Interviewer: The target is a STAS/SEC14 domain-containing protein from Sphingomonas: MQGEAYHIAVDPLREWVDIKLIGLWDHDTIRRFEADLRRDLTRLPAIGRQRTLFDLSDFIVQVPEVAAGFARLAADPGIASRRIAVIGPAPLLRMQARRVAPGYGFFGDRAEAVQWLNAADADDAPR

The starting minibinder is: DSYYDGYDFESEMDKVLFRWYETYVMIIYLKQQGLTGEPRYKSFQKEYKRLKKKYIKLRKENQ

Every structure and every effect on binding here is a computer prediction, not a measurement.

What does the binder swap Tyr29Arg do?

Designer: It is inferior to the start by the score. Position 29, in the first helix, trades an aromatic ring for a flexible, positively charged chain. Neither design has a reliable placement on the target, so contacts can't explain the loss.

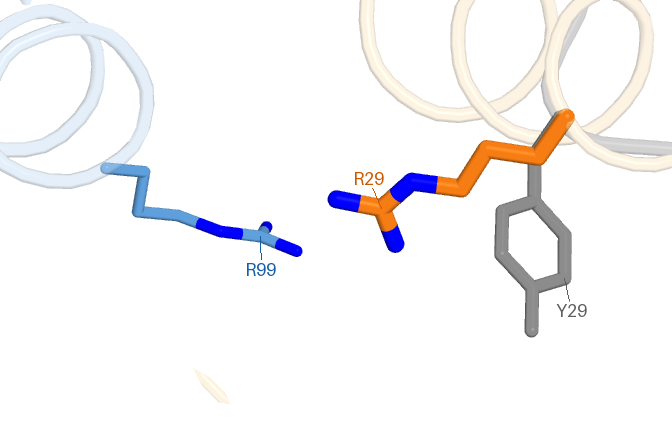
Tyr29Arg with target Arg99, the old binder overlaid on the new pose, showing the old side chain in gray, the new in orange and the target in blue. Only one of the repeated predictions is pictured each time, with dashes for its possible hydrogen bonds; only those that persist from model to model count as bonds in the text.

Interviewer: And Tyr3Trp?

Designer: A weaker binder is expected. This puts a larger ring system in the binder's opening loop, but both poses are too uncertain to say what it touches.

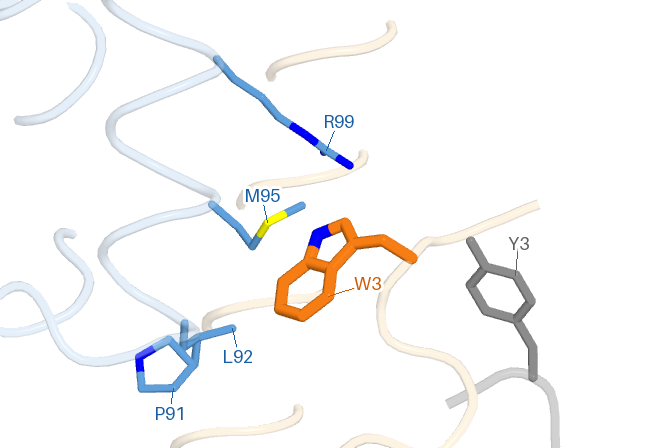
Tyr3Trp, with target Pro91, Leu92, Met95 and Arg99.

Interviewer: How about Tyr21Val?

Designer: By the score it is inferior, so the start remains the parent, the design each swap is made on. A small, branched side chain replaces a ring in the first helix, again with no dependable pose to interpret.

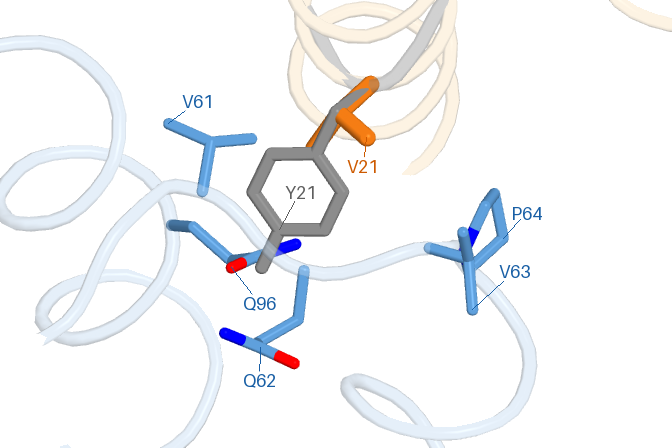
Tyr21Val, with target Val61, Gln62, Val63, Pro64 and Gln96.

Interviewer: What happens with Glu22His?

Designer: This variant is superior by the score and becomes the parent. The binder now has a credible pose, in which His22, on the first helix, hydrogen-bonds to the backbone of target Gln62 and rests against Pro64. Histidine may suit this spot because it offers both a polar nitrogen for the backbone and a flat face for the proline.

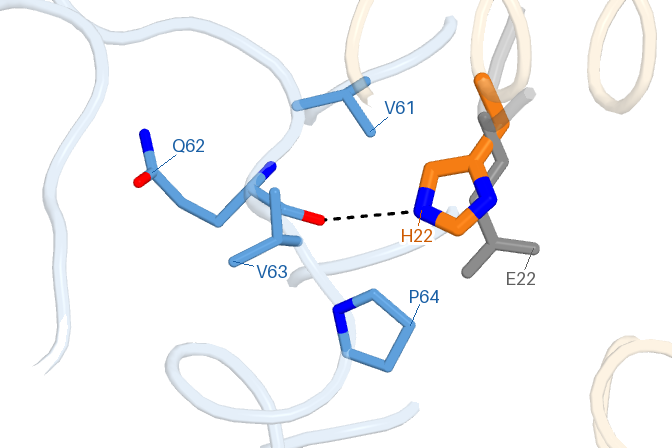
Glu22His, with target Val61, Gln62, Val63 and Pro64.

Interviewer: With His22 in place, what does Gln32Val give?

Designer: It is expected to be a much weaker binder. Gln32, late in the first helix, only grazes target Leu24, yet with valine the pose becomes uncertain. So light a contact hardly explains that, though valine's poor fit to helices might contribute.

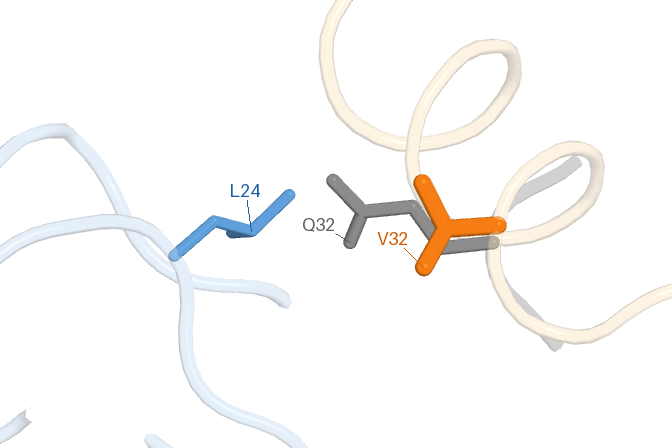
Gln32Val overlaid on the parent's pose, with target Leu24.

Interviewer: And Tyr21Ser?

Designer: That is far inferior by the score. In the parent, Tyr21 lies against target Val61 and Leu92, while the serine variant has no reliable placement. Serine is probably too short and polar to cover those hydrophobic side chains.

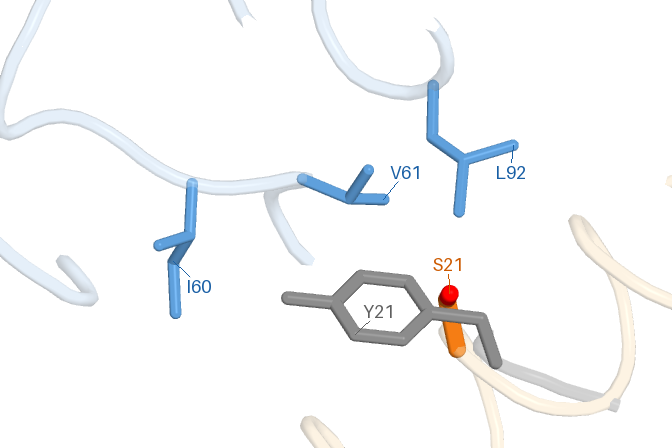
Tyr21Ser, with target Ile60, Val61 and Leu92.

Interviewer: What about Tyr3His?

Designer: A much weaker binder is predicted. Tyr3 sits against target Pro64, and with histidine the pose is no longer trustworthy. Aromatic rings often pair well with proline, but this smaller, more polar ring apparently can't stand in for tyrosine.

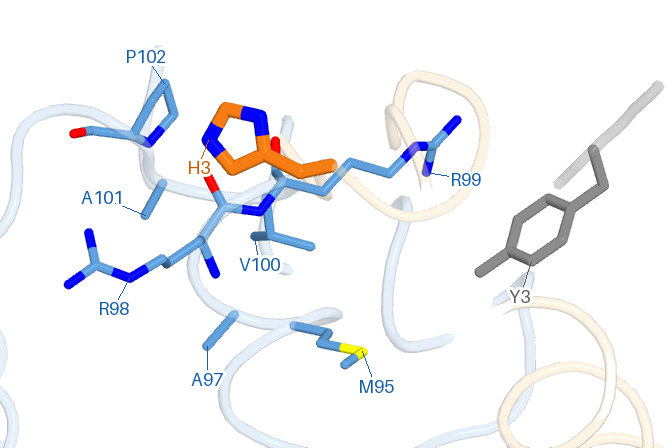
Tyr3His overlaid on the parent's pose, with target Met95 and Ala97 through Pro102.

Interviewer: How does Tyr29Arg fare on the parent carrying His22?

Designer: It comes out far inferior by the score. Here Tyr29 contacts target Asp26 and Val63, and the arginine variant can't be placed with confidence. A nearby aspartate might seem to invite a positive charge, but the ring's broad surface appears to matter more.

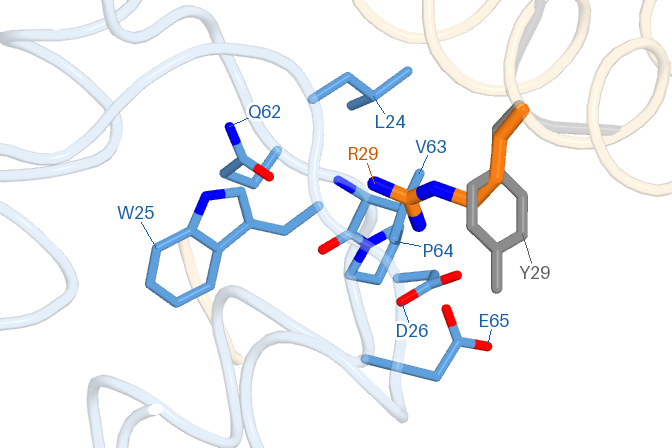
Tyr29Arg overlaid on the parent's pose, with target Leu24 through Asp26 and Gln62 through Glu65.

Interviewer: What does Phe18Ile do?

Designer: Binding is expected to be much weaker. From the first helix, Phe18 reaches target Val61, Leu92 and Met95, whereas isoleucine leaves the pose in doubt. Both are hydrophobic, which suggests that this patch needs the ring's reach and shape too.

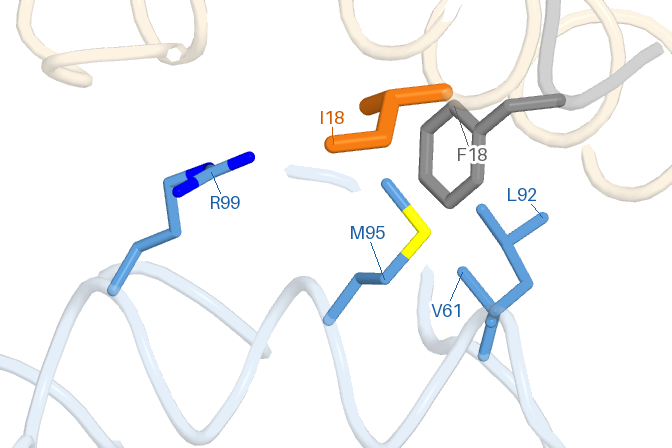
Phe18Ile, with target Val61, Leu92, Met95 and Arg99.

Interviewer: And Glu47Arg, in the second helix?

Designer: It is far superior by the score, and Arg47 joins His22 in the parent. Neither glutamate nor arginine keeps a contact with the target, so contacts don't explain the gain. Reversing the charge could affect the binder's own fold or its overall electrostatics, but that is conjecture.

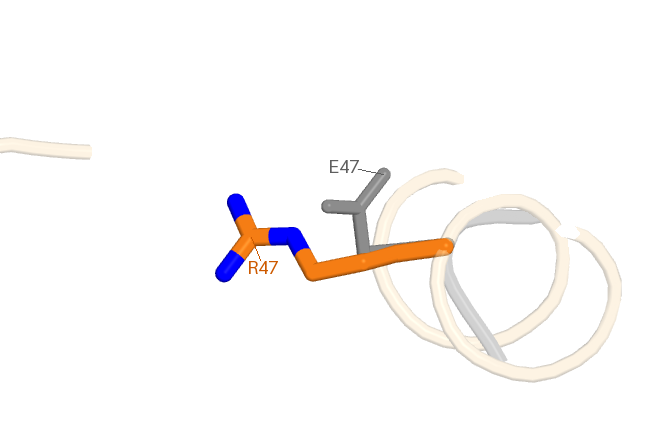
Glu47Arg, with no target residue near enough to draw.

Interviewer: What does Phe18Ile give once Arg47 is present?

Designer: Again it is expected to be a much weaker binder. Phe18 now touches target Gln96 as well as Val61, Leu92 and Met95, and the isoleucine variant has no dependable pose. The same result on two parents strengthens the case for the ring.

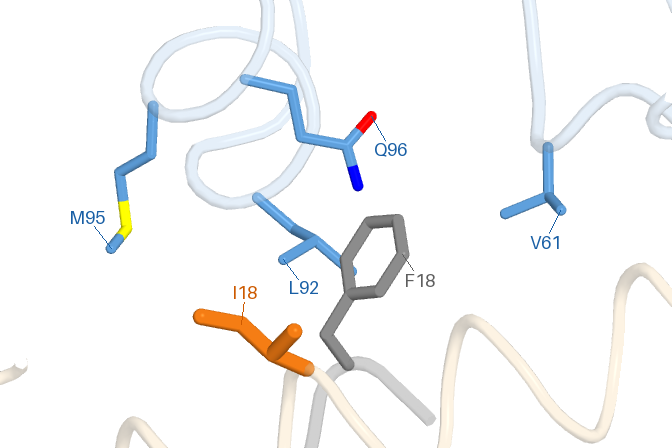
Phe18Ile, with target Val61, Leu92, Met95 and Gln96.

Interviewer: How about Phe44Leu?

Designer: The two are about level by the score, and the parent keeps Phe44. Neither side chain at this second-helix position holds a contact with the target, and leucine plausibly fills a similar hydrophobic role within the binder.

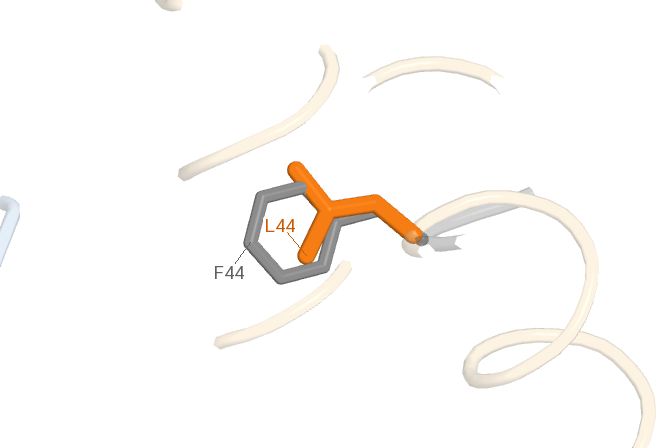
Phe44Leu, with no target residue near enough to draw.

Interviewer: What happens in the Tyr7Gln trial?

Designer: The variant is far inferior by the score. Tyr7, in the opening loop, lies against target Met95, Gln96 and Arg99, and with glutamine the placement turns unreliable. A broad ring can likely span that stretch of target helix as a narrow, polar chain cannot.

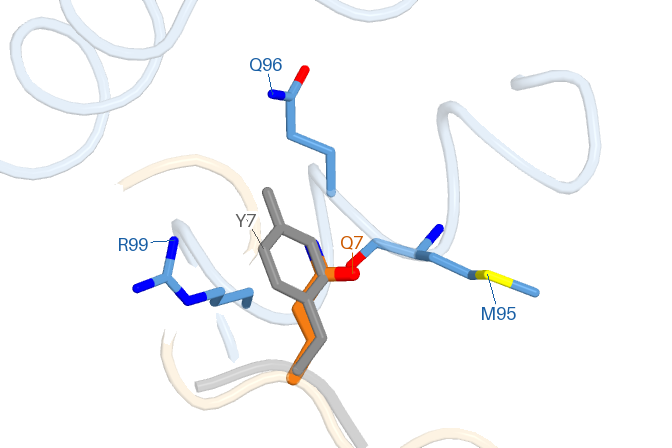
Tyr7Gln overlaid on the parent's pose, with target Met95, Gln96 and Arg99.

Interviewer: And Tyr3Val?

Designer: It is predicted to bind much more weakly. Valine still touches target Pro64, as tyrosine does, but binder Met26 loses its own contact with that proline. The shorter side chain may alter how the binder sits around it.

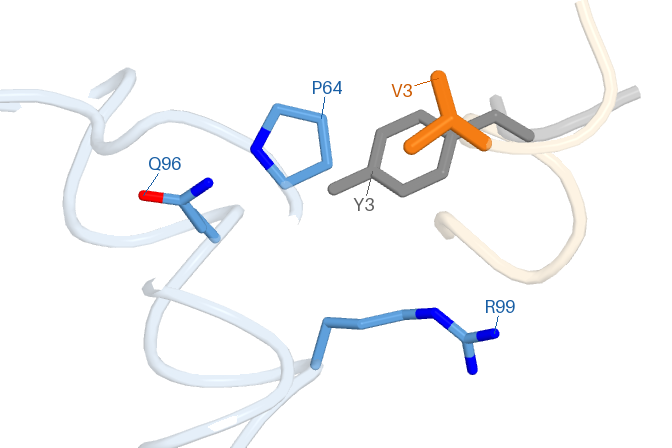
Tyr3Val, with target Pro64, Gln96 and Arg99.

Interviewer: What does Arg19Met do?

Designer: A stronger binder is expected, so Met19 is carried forward. This first-helix position makes no lasting target contact before or after, which leaves the gain unexplained. An uncharged, helix-friendly residue beside binder Phe18 might help indirectly.

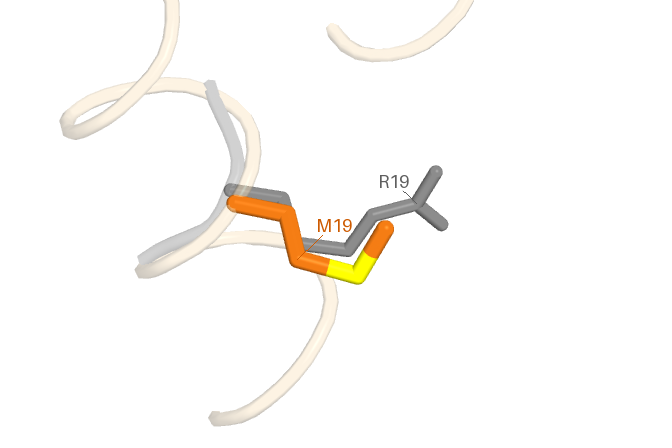
Arg19Met, with no target residue near enough to draw.

Interviewer: How does Tyr21Trp compare with that parent?

Designer: It is inferior by the score. Tyrosine touches target Val61 and Leu92, while tryptophan keeps only Leu92. Binder Asp14, Leu17 and Phe18 also lose contact with target Met95, Leu92 and Gln96, respectively. Taken with valine and serine, this suggests a site fitted to tyrosine's size.

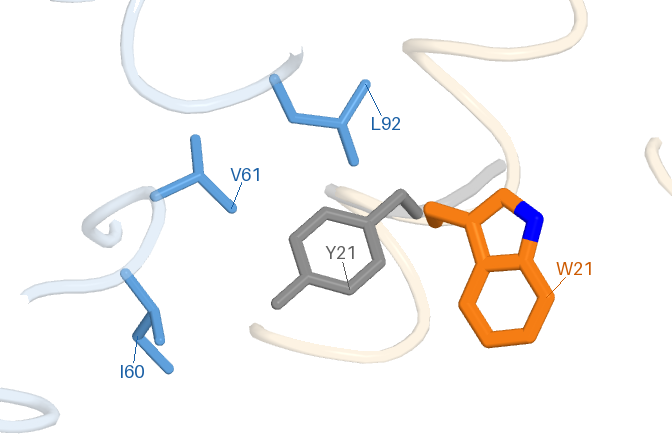
Tyr21Trp, with target Ile60, Val61 and Leu92.

Interviewer: What about Gln33Phe?

Designer: That is expected to be a weaker binder. Gln33, toward the end of the first helix, hydrogen-bonds to target Asp26. Phenylalanine leans on target Trp25 and Asp26 but can't form that bond. Binder Asp14 also parts from target Met95, and binder Val25 from target Leu24. The new packing apparently doesn't repay those losses.

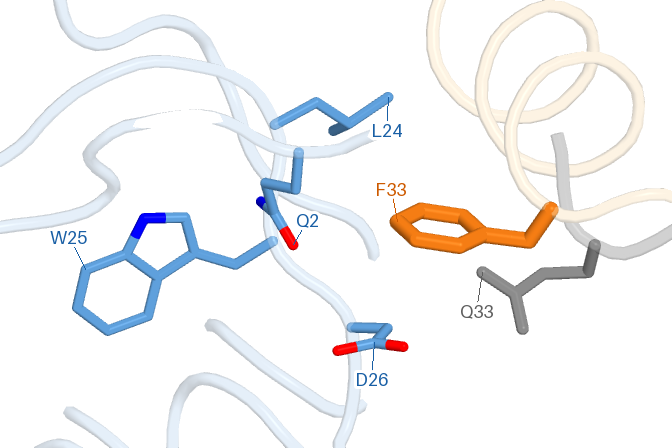
Gln33Phe, with target Gln2, Leu24, Trp25 and Asp26.

Interviewer: And Tyr3Phe?

Designer: By the score it is far inferior. The ring still meets target Pro64, while binder Ile28 gains a contact with target Leu24 and binder His22 loses one with target Val61. Those shifts don't readily explain so large a drop. Only the hydroxyl is removed, so it seems to matter, although no hydrogen bond from it to the target is predicted.

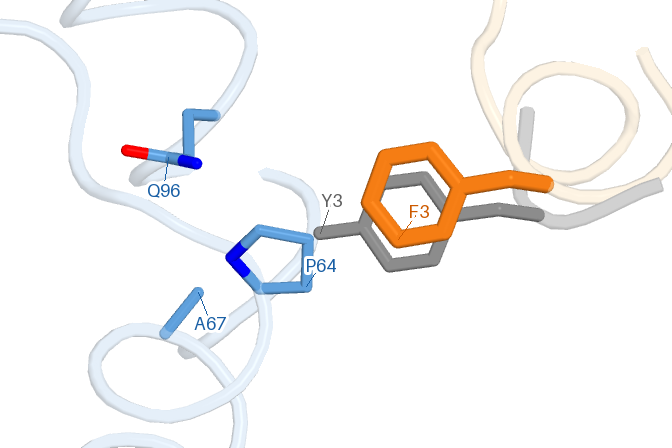
Tyr3Phe, with target Pro64, Ala67 and Gln96.

Interviewer: Which design is best overall?

Designer: The one carrying Arg19Met, Glu22His and Glu47Arg. It is expected to be a much stronger binder than the start, and its interface is modelled with confidence. Its sequence is: DSYYDGYDFESEMDKVLFMWYHTYVMIIYLKQQGLTGEPRYKSFQKRYKRLKKKYIKLRKENQ

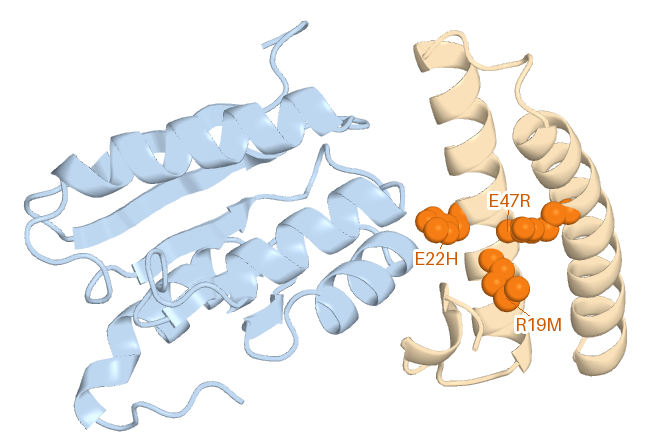
The whole final complex, with the target pale blue, the binder pale orange and the side chains changed by Arg19Met, Glu22His and Glu47Arg as orange spheres.

Interviewer: What does this target want from a binder?

Designer: The predictions favor a helix that covers target Val61, Leu92 and Met95 with aromatic rings, namely phenylalanine at 18 and tyrosine at 21. Farther along, they favor histidine at 22 for the backbone of target Gln62, tyrosine at 29 against Asp26 and Val63, and glutamine at 33 to hydrogen-bond with Asp26. In the opening loop, they prefer tyrosine at 3 against target Pro64, and at 7 across Met95, Gln96 and Arg99.

Binder Gly6 adds a backbone hydrogen bond to target Arg99, and binder Phe9, Asp14, Leu17, Val25 and Met26 complete the modelled packing, though no swap tests these. Outside the contact surface, Met19 and Arg47 are favored for unclear reasons.

The predictions argue against replacing the interface rings with smaller or charged side chains, enlarging Tyr3 or Tyr21 to tryptophan, removing the hydroxyl of Tyr3, and putting valine at 32 or phenylalanine at 33.